Q: The target is profilin-1 from Caenorhabditis elegans: MSGWNAYIDTMTAAAPSIKRCAIVGAADGSVWARTEADNVFKASEEELKTFVALFNDVTQVPAKGADIEGVHYVVPRTEESLIFGKKENTGFFAVKTKSAVLIAVYEGPNEVAAQVRKAVESMQTYLNNAGY

The starting binder is a nanobody: EVQLVESGGGLVQPGGSLTLSCAASGFTFSRYALAWYRQAPGKKRELVAGIGSGGKTVYMDSVKGRFTISRDNAKNSVYLQMNSLRAEDTAVYYCAAPHSTGYGFDYWGQGTLVTVSS

Predicted starting complex, target first:
Amino acid sequence: MSGWNAYIDTMTAAAPSIKRCAIVGAADGSVWARTEADNVFKASEEELKTFVALFNDVTQVPAKGADIEGVHYVVPRTEESLIFGKKENTGFFAVKTKSAVLIAVYEGPNEVAAQVRKAVESMQTYLNNAGY
Amino acid sequence: EVQLVESGGGLVQPGGSLTLSCAASGFTFSRYALAWYRQAPGKKRELVAGIGSGGKTVYMDSVKGRFTISRDNAKNSVYLQMNSLRAEDTAVYYCAAPHSTGYGFDYWGQGTLVTVSS
């Protein structure tokens, strides 16, 4: 299935600072596509199930933080379809579409974070418009 | 208007301790995560410690076990207890809070200087 992998390629090309990313099912965290090979997105099925469930009530996430790939992140604030977190010089952005959650893990300063958010939100808009 | 005012910096010998304080105003303090960043001369700012609205913490690896972040929601204050200080901890320390439209910790105080030197 190369169709979903094309969306991974599109996001990583739009924001080269993305180190790893995935598209997962919003209901159950099942992996639809992810970065592979040397940049494998390594999150367990159980971790992803727990992670996507955070979108059921984003107002609780700044109190809990979030875990991705075994790393705990502080979540400064949230938006209805957006969770982002910080740890040291790394961070993540995650957005929810109708059917999926897009997750991007990056390194770098705030300028990099803005680029990553824009890449992930552009794909969020595209997938929502396509019915996903 | 969001304001963050750091205090408690100073000159200290290696192995010593300091407590940094940050008084916050202009936002609903208890709803947000807060952080301490630092910037050494010629270096980029780095996240030292963060604390979620529910009290969960993260630390950079080099300070874990030596530094403790805490918050007092009644006083709208966040603290950094720094123990076993080392020369490499010399930096300006900044209290930071999120902006409602930002991508991280976007509001910064003016900073407080910590110098660790014999």

How does it sit on the target?

A: Every structure and binding outcome here comes from a computer prediction, not a measurement. Numbering is sequential along each chain.

The binder's CDR3 loop hydrogen-bonds through its backbone to target Arg77, while its Tyr103 and Phe105 rest against neighboring surface. CDR1 meets target Pro76 and Arg77, and CDR2 lies along target Pro62, Ala63 and His72 through Val74. Framework Asp61 forms a salt bridge with target Lys87.

Q: The first candidate changes binder Ser100 to Asp and Thr101 to Ser in CDR3. Ser100 has a backbone hydrogen bond to target Arg77; Thr101 grazes target Arg77 and Arg117. Is association less stable?

A: No, predicted stability is about the same, so the starting design stays. Asp100 keeps the backbone bond, which probably depends little on the side chain.

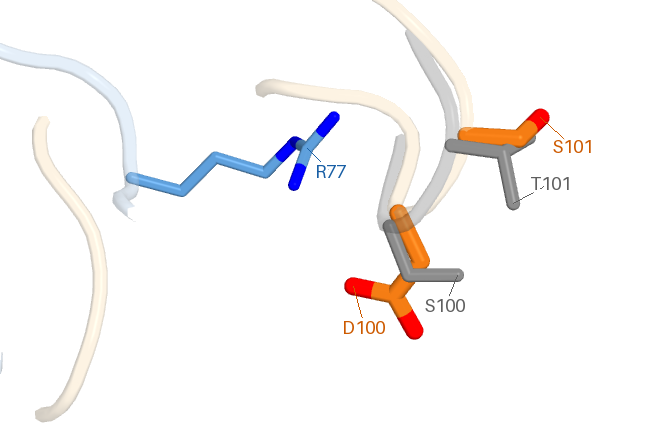
Ser100 to Asp and Thr101 to Ser beside target Arg77, with old side chains gray, new ones orange and target residues blue. Each close-up shows one of several predicted models, with close polar atoms joined by dashes; the discussion ignores those that don't recur across predictions.

Q: Which direction does binding move with just that lightly touching binder Thr101 changed to Asp?

A: Nowhere; the prediction stays flat and the edit is dropped. Asp101 only brushes target Arg77 and Arg117, apparently too loosely for opposite charges to help.

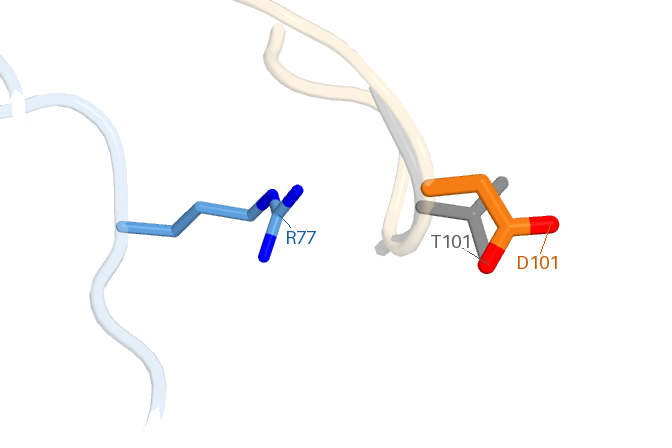
Thr101 to Asp beside target Arg77.

Q: Next are binder Leu34 to Met in CDR1, Lys56 to Asp in CDR2, and Ser100 to Asp. Leu34 has no lasting contact, Lys56 skims target Ala63, Lys64 and His72, and Ser100 bonds to target Arg77. Is the binder less effective?

A: No, it is predicted to be far more effective, and becomes the best design so far. Asp56 settles against target Lys64 and hydrogen-bonds to target His72, while Met34 and Asp100 behave like their predecessors. Replacing a positive charge with a negative one beside a lysine plausibly explains the gain, though that edit is not isolated.

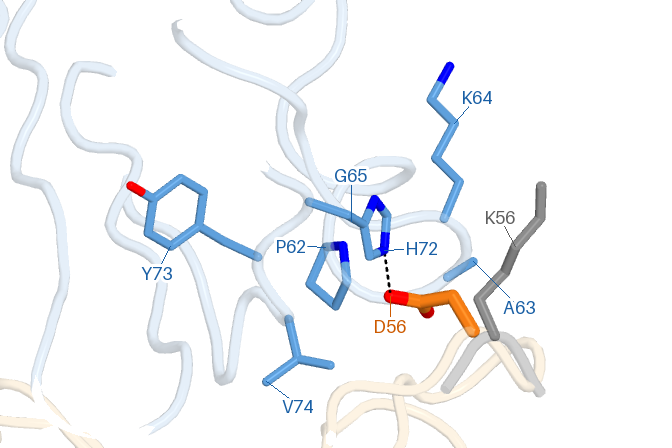
Lys56 to Asp among target residues including Ala63, Lys64 and His72.

Q: Consider binder Ala33 to Phe, Asp56 to Ile, Pro98 to Arg, His99 to Trp and Gly102 to Asp. Asp56 holds target Lys64 and His72; the others collectively engage target Pro76, Arg77 and Arg117. Does association become less stable?

A: Yes, far less stable in the prediction, so these edits are discarded. No reliable bound arrangement emerges. Bulk near target Pro76 may be responsible, but no single edit can be blamed.

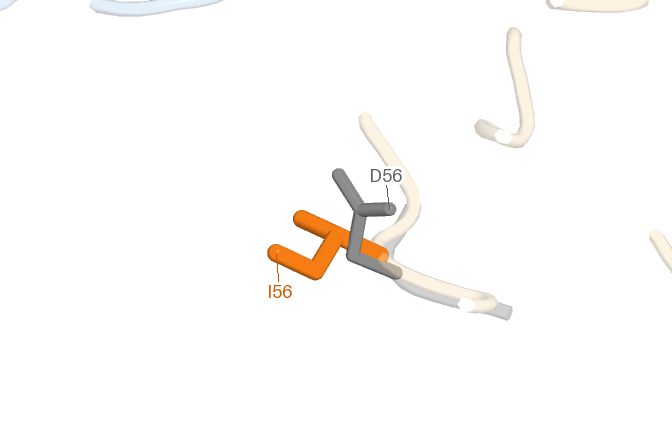
Asp56 to Ile, with the old binder overlaid on the new pose.

Q: What about binder Ile51 to His, Ser53 to Ile, Thr101 to Tyr and Tyr103 to Ile? Ile51 grazes target Val74, and Thr101 the two target arginines. Ser53 hydrogen-bonds to target Pro62 and Ala63, while Tyr103 lies against target Phe93, Asn110, Ala113 and Ala114. Which way does binding move?

A: Downward, as modelled, and the edits are dropped. Ile103 keeps those neighbors, and His51 and Tyr101 remain peripheral. Ile53 cannot make serine's side-chain hydrogen bonds, and CDR1 loses contacts too, either of which could contribute.

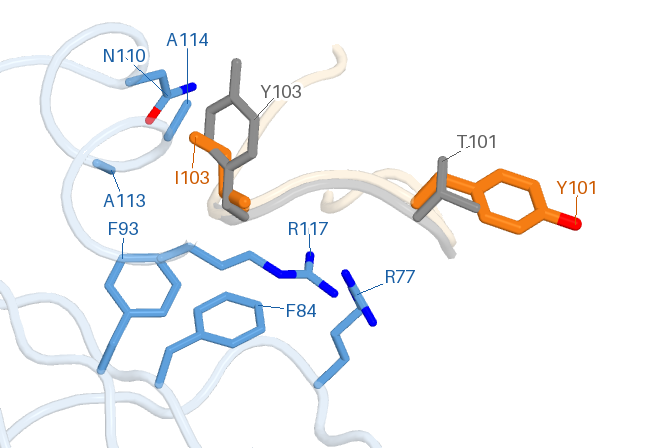
Tyr103 to Ile and Thr101 to Tyr near target Arg77, Phe93, Ala114 and Arg117.

Q: Take binder Ser30 to Asp, Arg31 to Thr, Ile51 to Val, Gly55 to Asp and His99 to Arg. Ser30 has no stable contact; the next three brush target Pro62, Val74 and Ala63, respectively. His99 has a backbone bond to target Arg77. Is the binder less effective?

A: No, slightly more effective by prediction, making this the best design so far. The edited positions keep essentially the same contacts. Elsewhere, binder Tyr59 gains a backbone bond to target Lys87 while other CDR2 bonds disappear, so the cause is unclear.

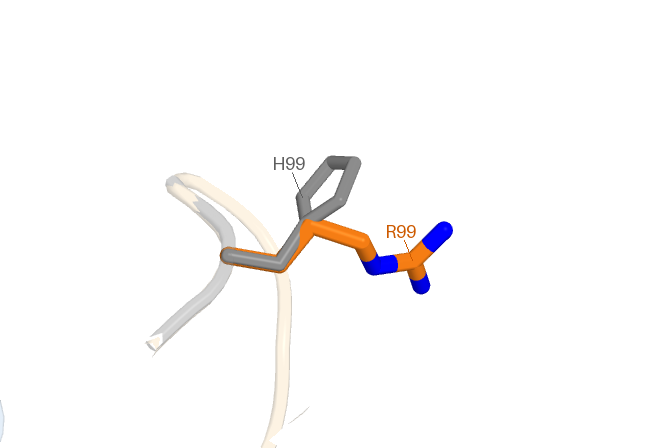
His99 to Arg, with no target residue near enough to draw.

Q: Binder Thr101 now has a backbone bond to target Arg117. Does Thr101 to Ser make association less stable?

A: No, computed stability is about the same, and threonine stays. Ser101 loses that bond, suggesting it contributes little.

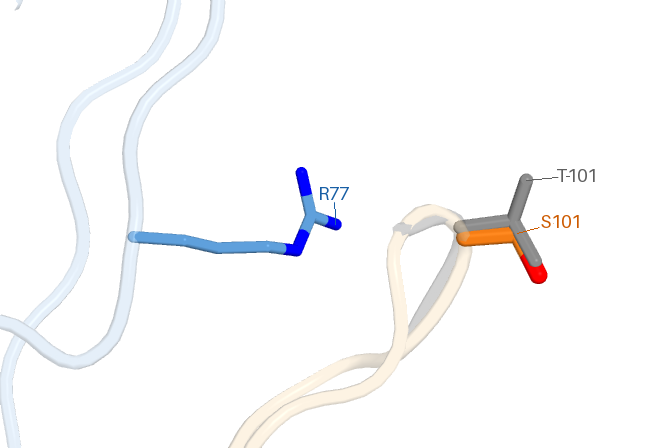
Thr101 to Ser beside target Arg77.

Q: Where does binding go with binder Arg99 to Lys, Asp100 to Pro and Thr101 to Glu? The first two positions have backbone bonds to target Arg77, the third to target Arg117.

A: Downward in the prediction, so none is kept. The Arg77 bonds survive, but Glu101 touches only lightly, and some contacts with target Lys87 and Glu88 vanish. Proline's rigidity might shift how the binder sits.

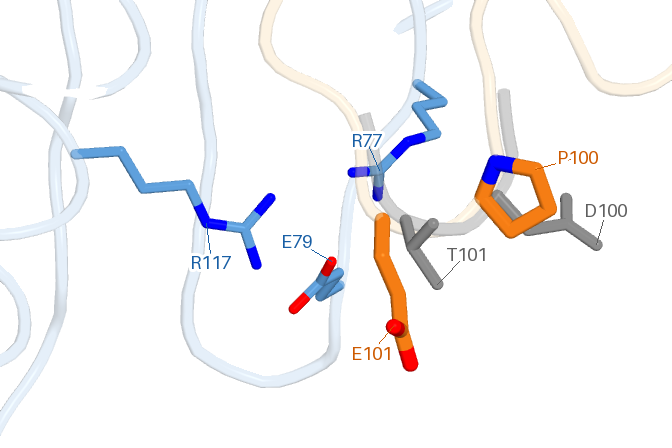
Asp100 to Pro and Thr101 to Glu near target Arg77, Glu79 and Arg117.

Q: Does binder Arg99 to Tyr alone, at that backbone link to target Arg77, render it less effective?

A: Yes, it is predicted to be less effective, so arginine stays. Tyr99 loses the bond that histidine, arginine and lysine all keep, and some contacts outside CDR3 go too. Tyrosine may reposition the loop.

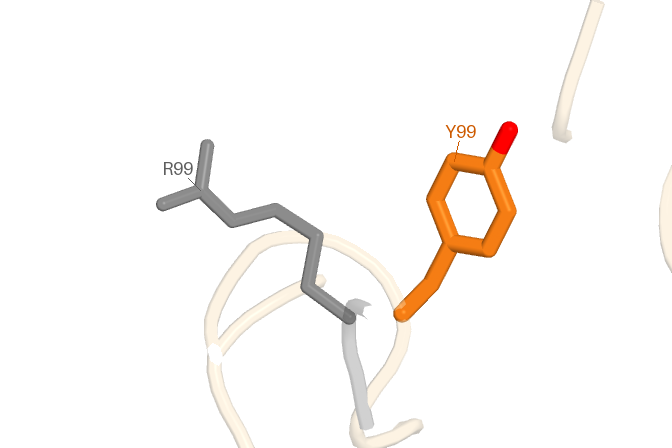
Arg99 to Tyr, with no target residue near enough to draw.

Q: Suppose the binder's links to target Arg77 and Arg117 are edited with Arg99 to Thr, Asp100 to Ser and Thr101 to Glu. Is association less stable?

A: No, modelled stability is about the same, and nothing carries forward. Glu101 only skims target Arg77, but Thr99 and Ser100 keep their backbone bonds, so charge seems unnecessary at those two positions.

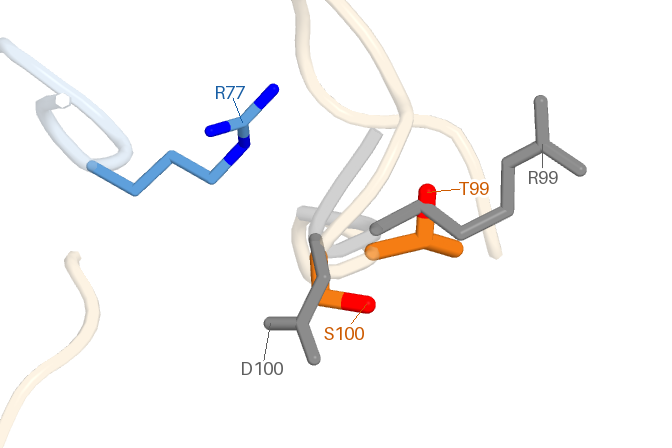
Asp100 to Ser and Arg99 to Thr beside target Arg77.

Q: How does binding move with binder Ser53 to Thr, Gly54 to Ala and Arg99 to Lys? Ser53 bonds to target Pro62 and Ala63, Gly54 grazes both, and Arg99 bonds to target Arg77.

A: Predicted binding stays flat, leaving the best design so far unchanged. Thr53 and Lys99 preserve those bonds, and Ala54 hardly reaches target Ala63, which may explain the small effect.

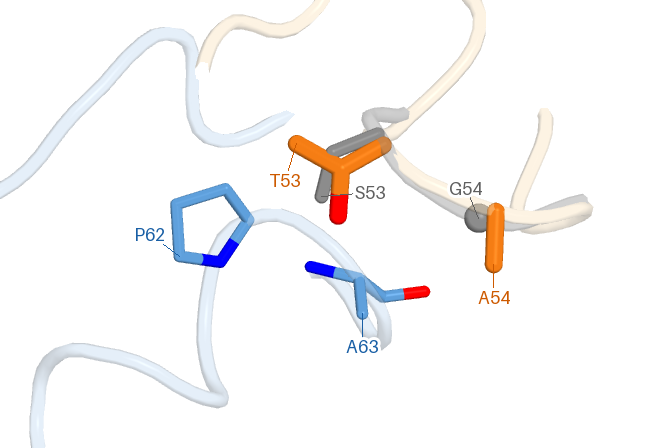
Ser53 to Thr and Gly54 to Ala beside target Pro62 and Ala63.

Q: From the same starting contacts, do just Gly54 to Ala and Arg99 to Lys render the binder less effective?

A: No, it is computed to be slightly more effective, and becomes the best design so far. Ala54 now nestles against target Ala63, and Lys99 keeps its backbone bond. The added methyl group may help. The previous candidate differs only by Thr53, which appears to cancel the small gain.

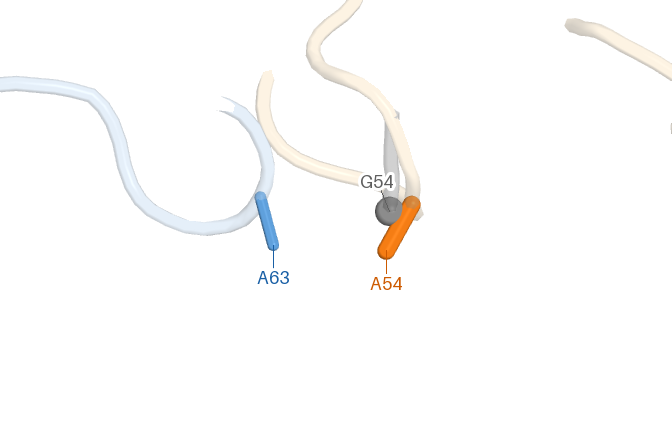
Gly54 to Ala beside target Ala63.

Q: With binder Ala54 against target Ala63 and binder Thr101 brushing target Arg77, do Ala54 to Gly and Thr101 to Ser destabilize association?

A: No, predicted stability is about the same, and neither is kept. Gly54 loosens its contact while Ser101 gains a backbone bond to target Arg117. These effects may offset each other, or both may be small.

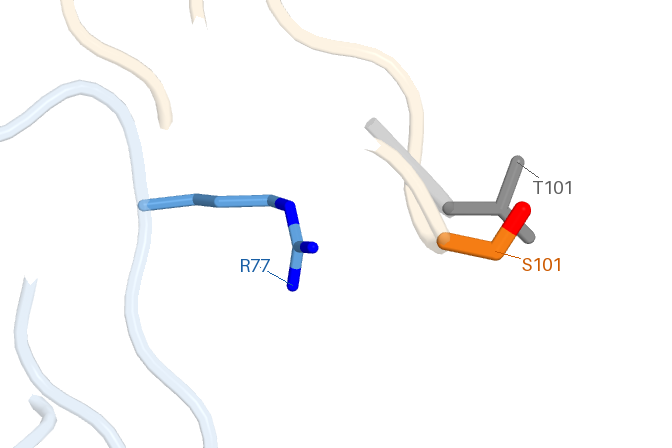
Thr101 to Ser near target Arg77.

Q: Binder Pro98 in CDR3 rests against target Pro76 and Arg77. Which direction does binding move with Pro98 to Phe?

A: Sharply downward in the prediction, so proline stays. The binder can no longer be placed with confidence. Phenylalanine probably crowds the site or removes a constraint that shapes CDR3.

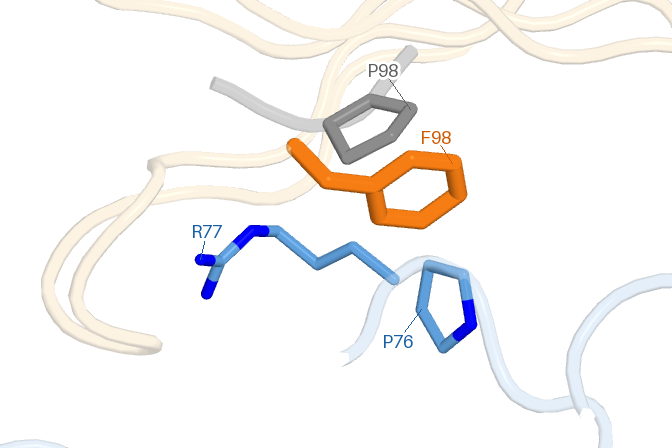
Pro98 to Phe beside target Pro76 and Arg77.

Q: Which design is best overall?

A: The candidate that adds just Gly54 to Ala and Arg99 to Lys: EVQLVESGGGLVQPGGSLTLSCAASGFTFDTYAMAWYRQAPGKKRELVAGVGSADDTVYMDSVKGRFTISRDNAKNSVYLQMNSLRAEDTAVYYCAAPKDTGYGFDYWGQGTLVTVSS

It also inherits Asp30, Thr31, Met34, Val51, Asp55, Asp56 and Asp100. It is predicted to bind far better than the start, with a confidently modelled interface.

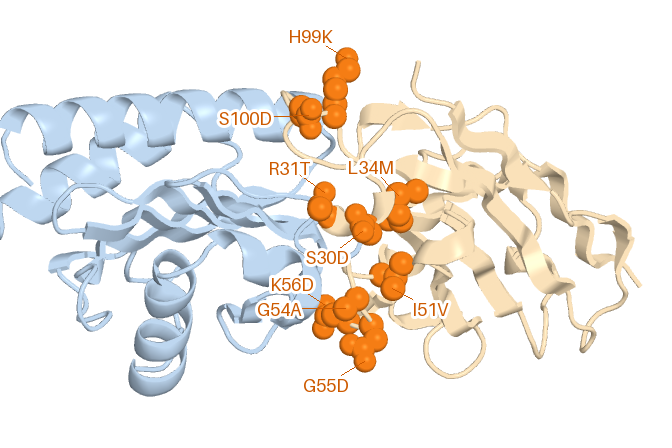
The final complex, with the target pale blue, the binder pale orange and side chains that differ from the start as orange spheres.

Q: What does this target want from a binder?

A: The predictions favor proline at binder position 98, against target Pro76 and Arg77, followed by a loop whose backbone bonds to that arginine. In CDR2 they favor Asp56 beside target Lys64 and His72, the likeliest source of the large gain, along with a small hydroxyl side chain at 53 and perhaps alanine at 54. The binder's small Ala33 and aromatic Tyr103 and Phe105 also carry the interface, though none is varied alone.

Binder positions 99 to 101 accept several polar side chains. The predictions disfavor Phe98 and Tyr99 and, less certainly because they come with other edits, Pro100, Ile53 and bulk at 33.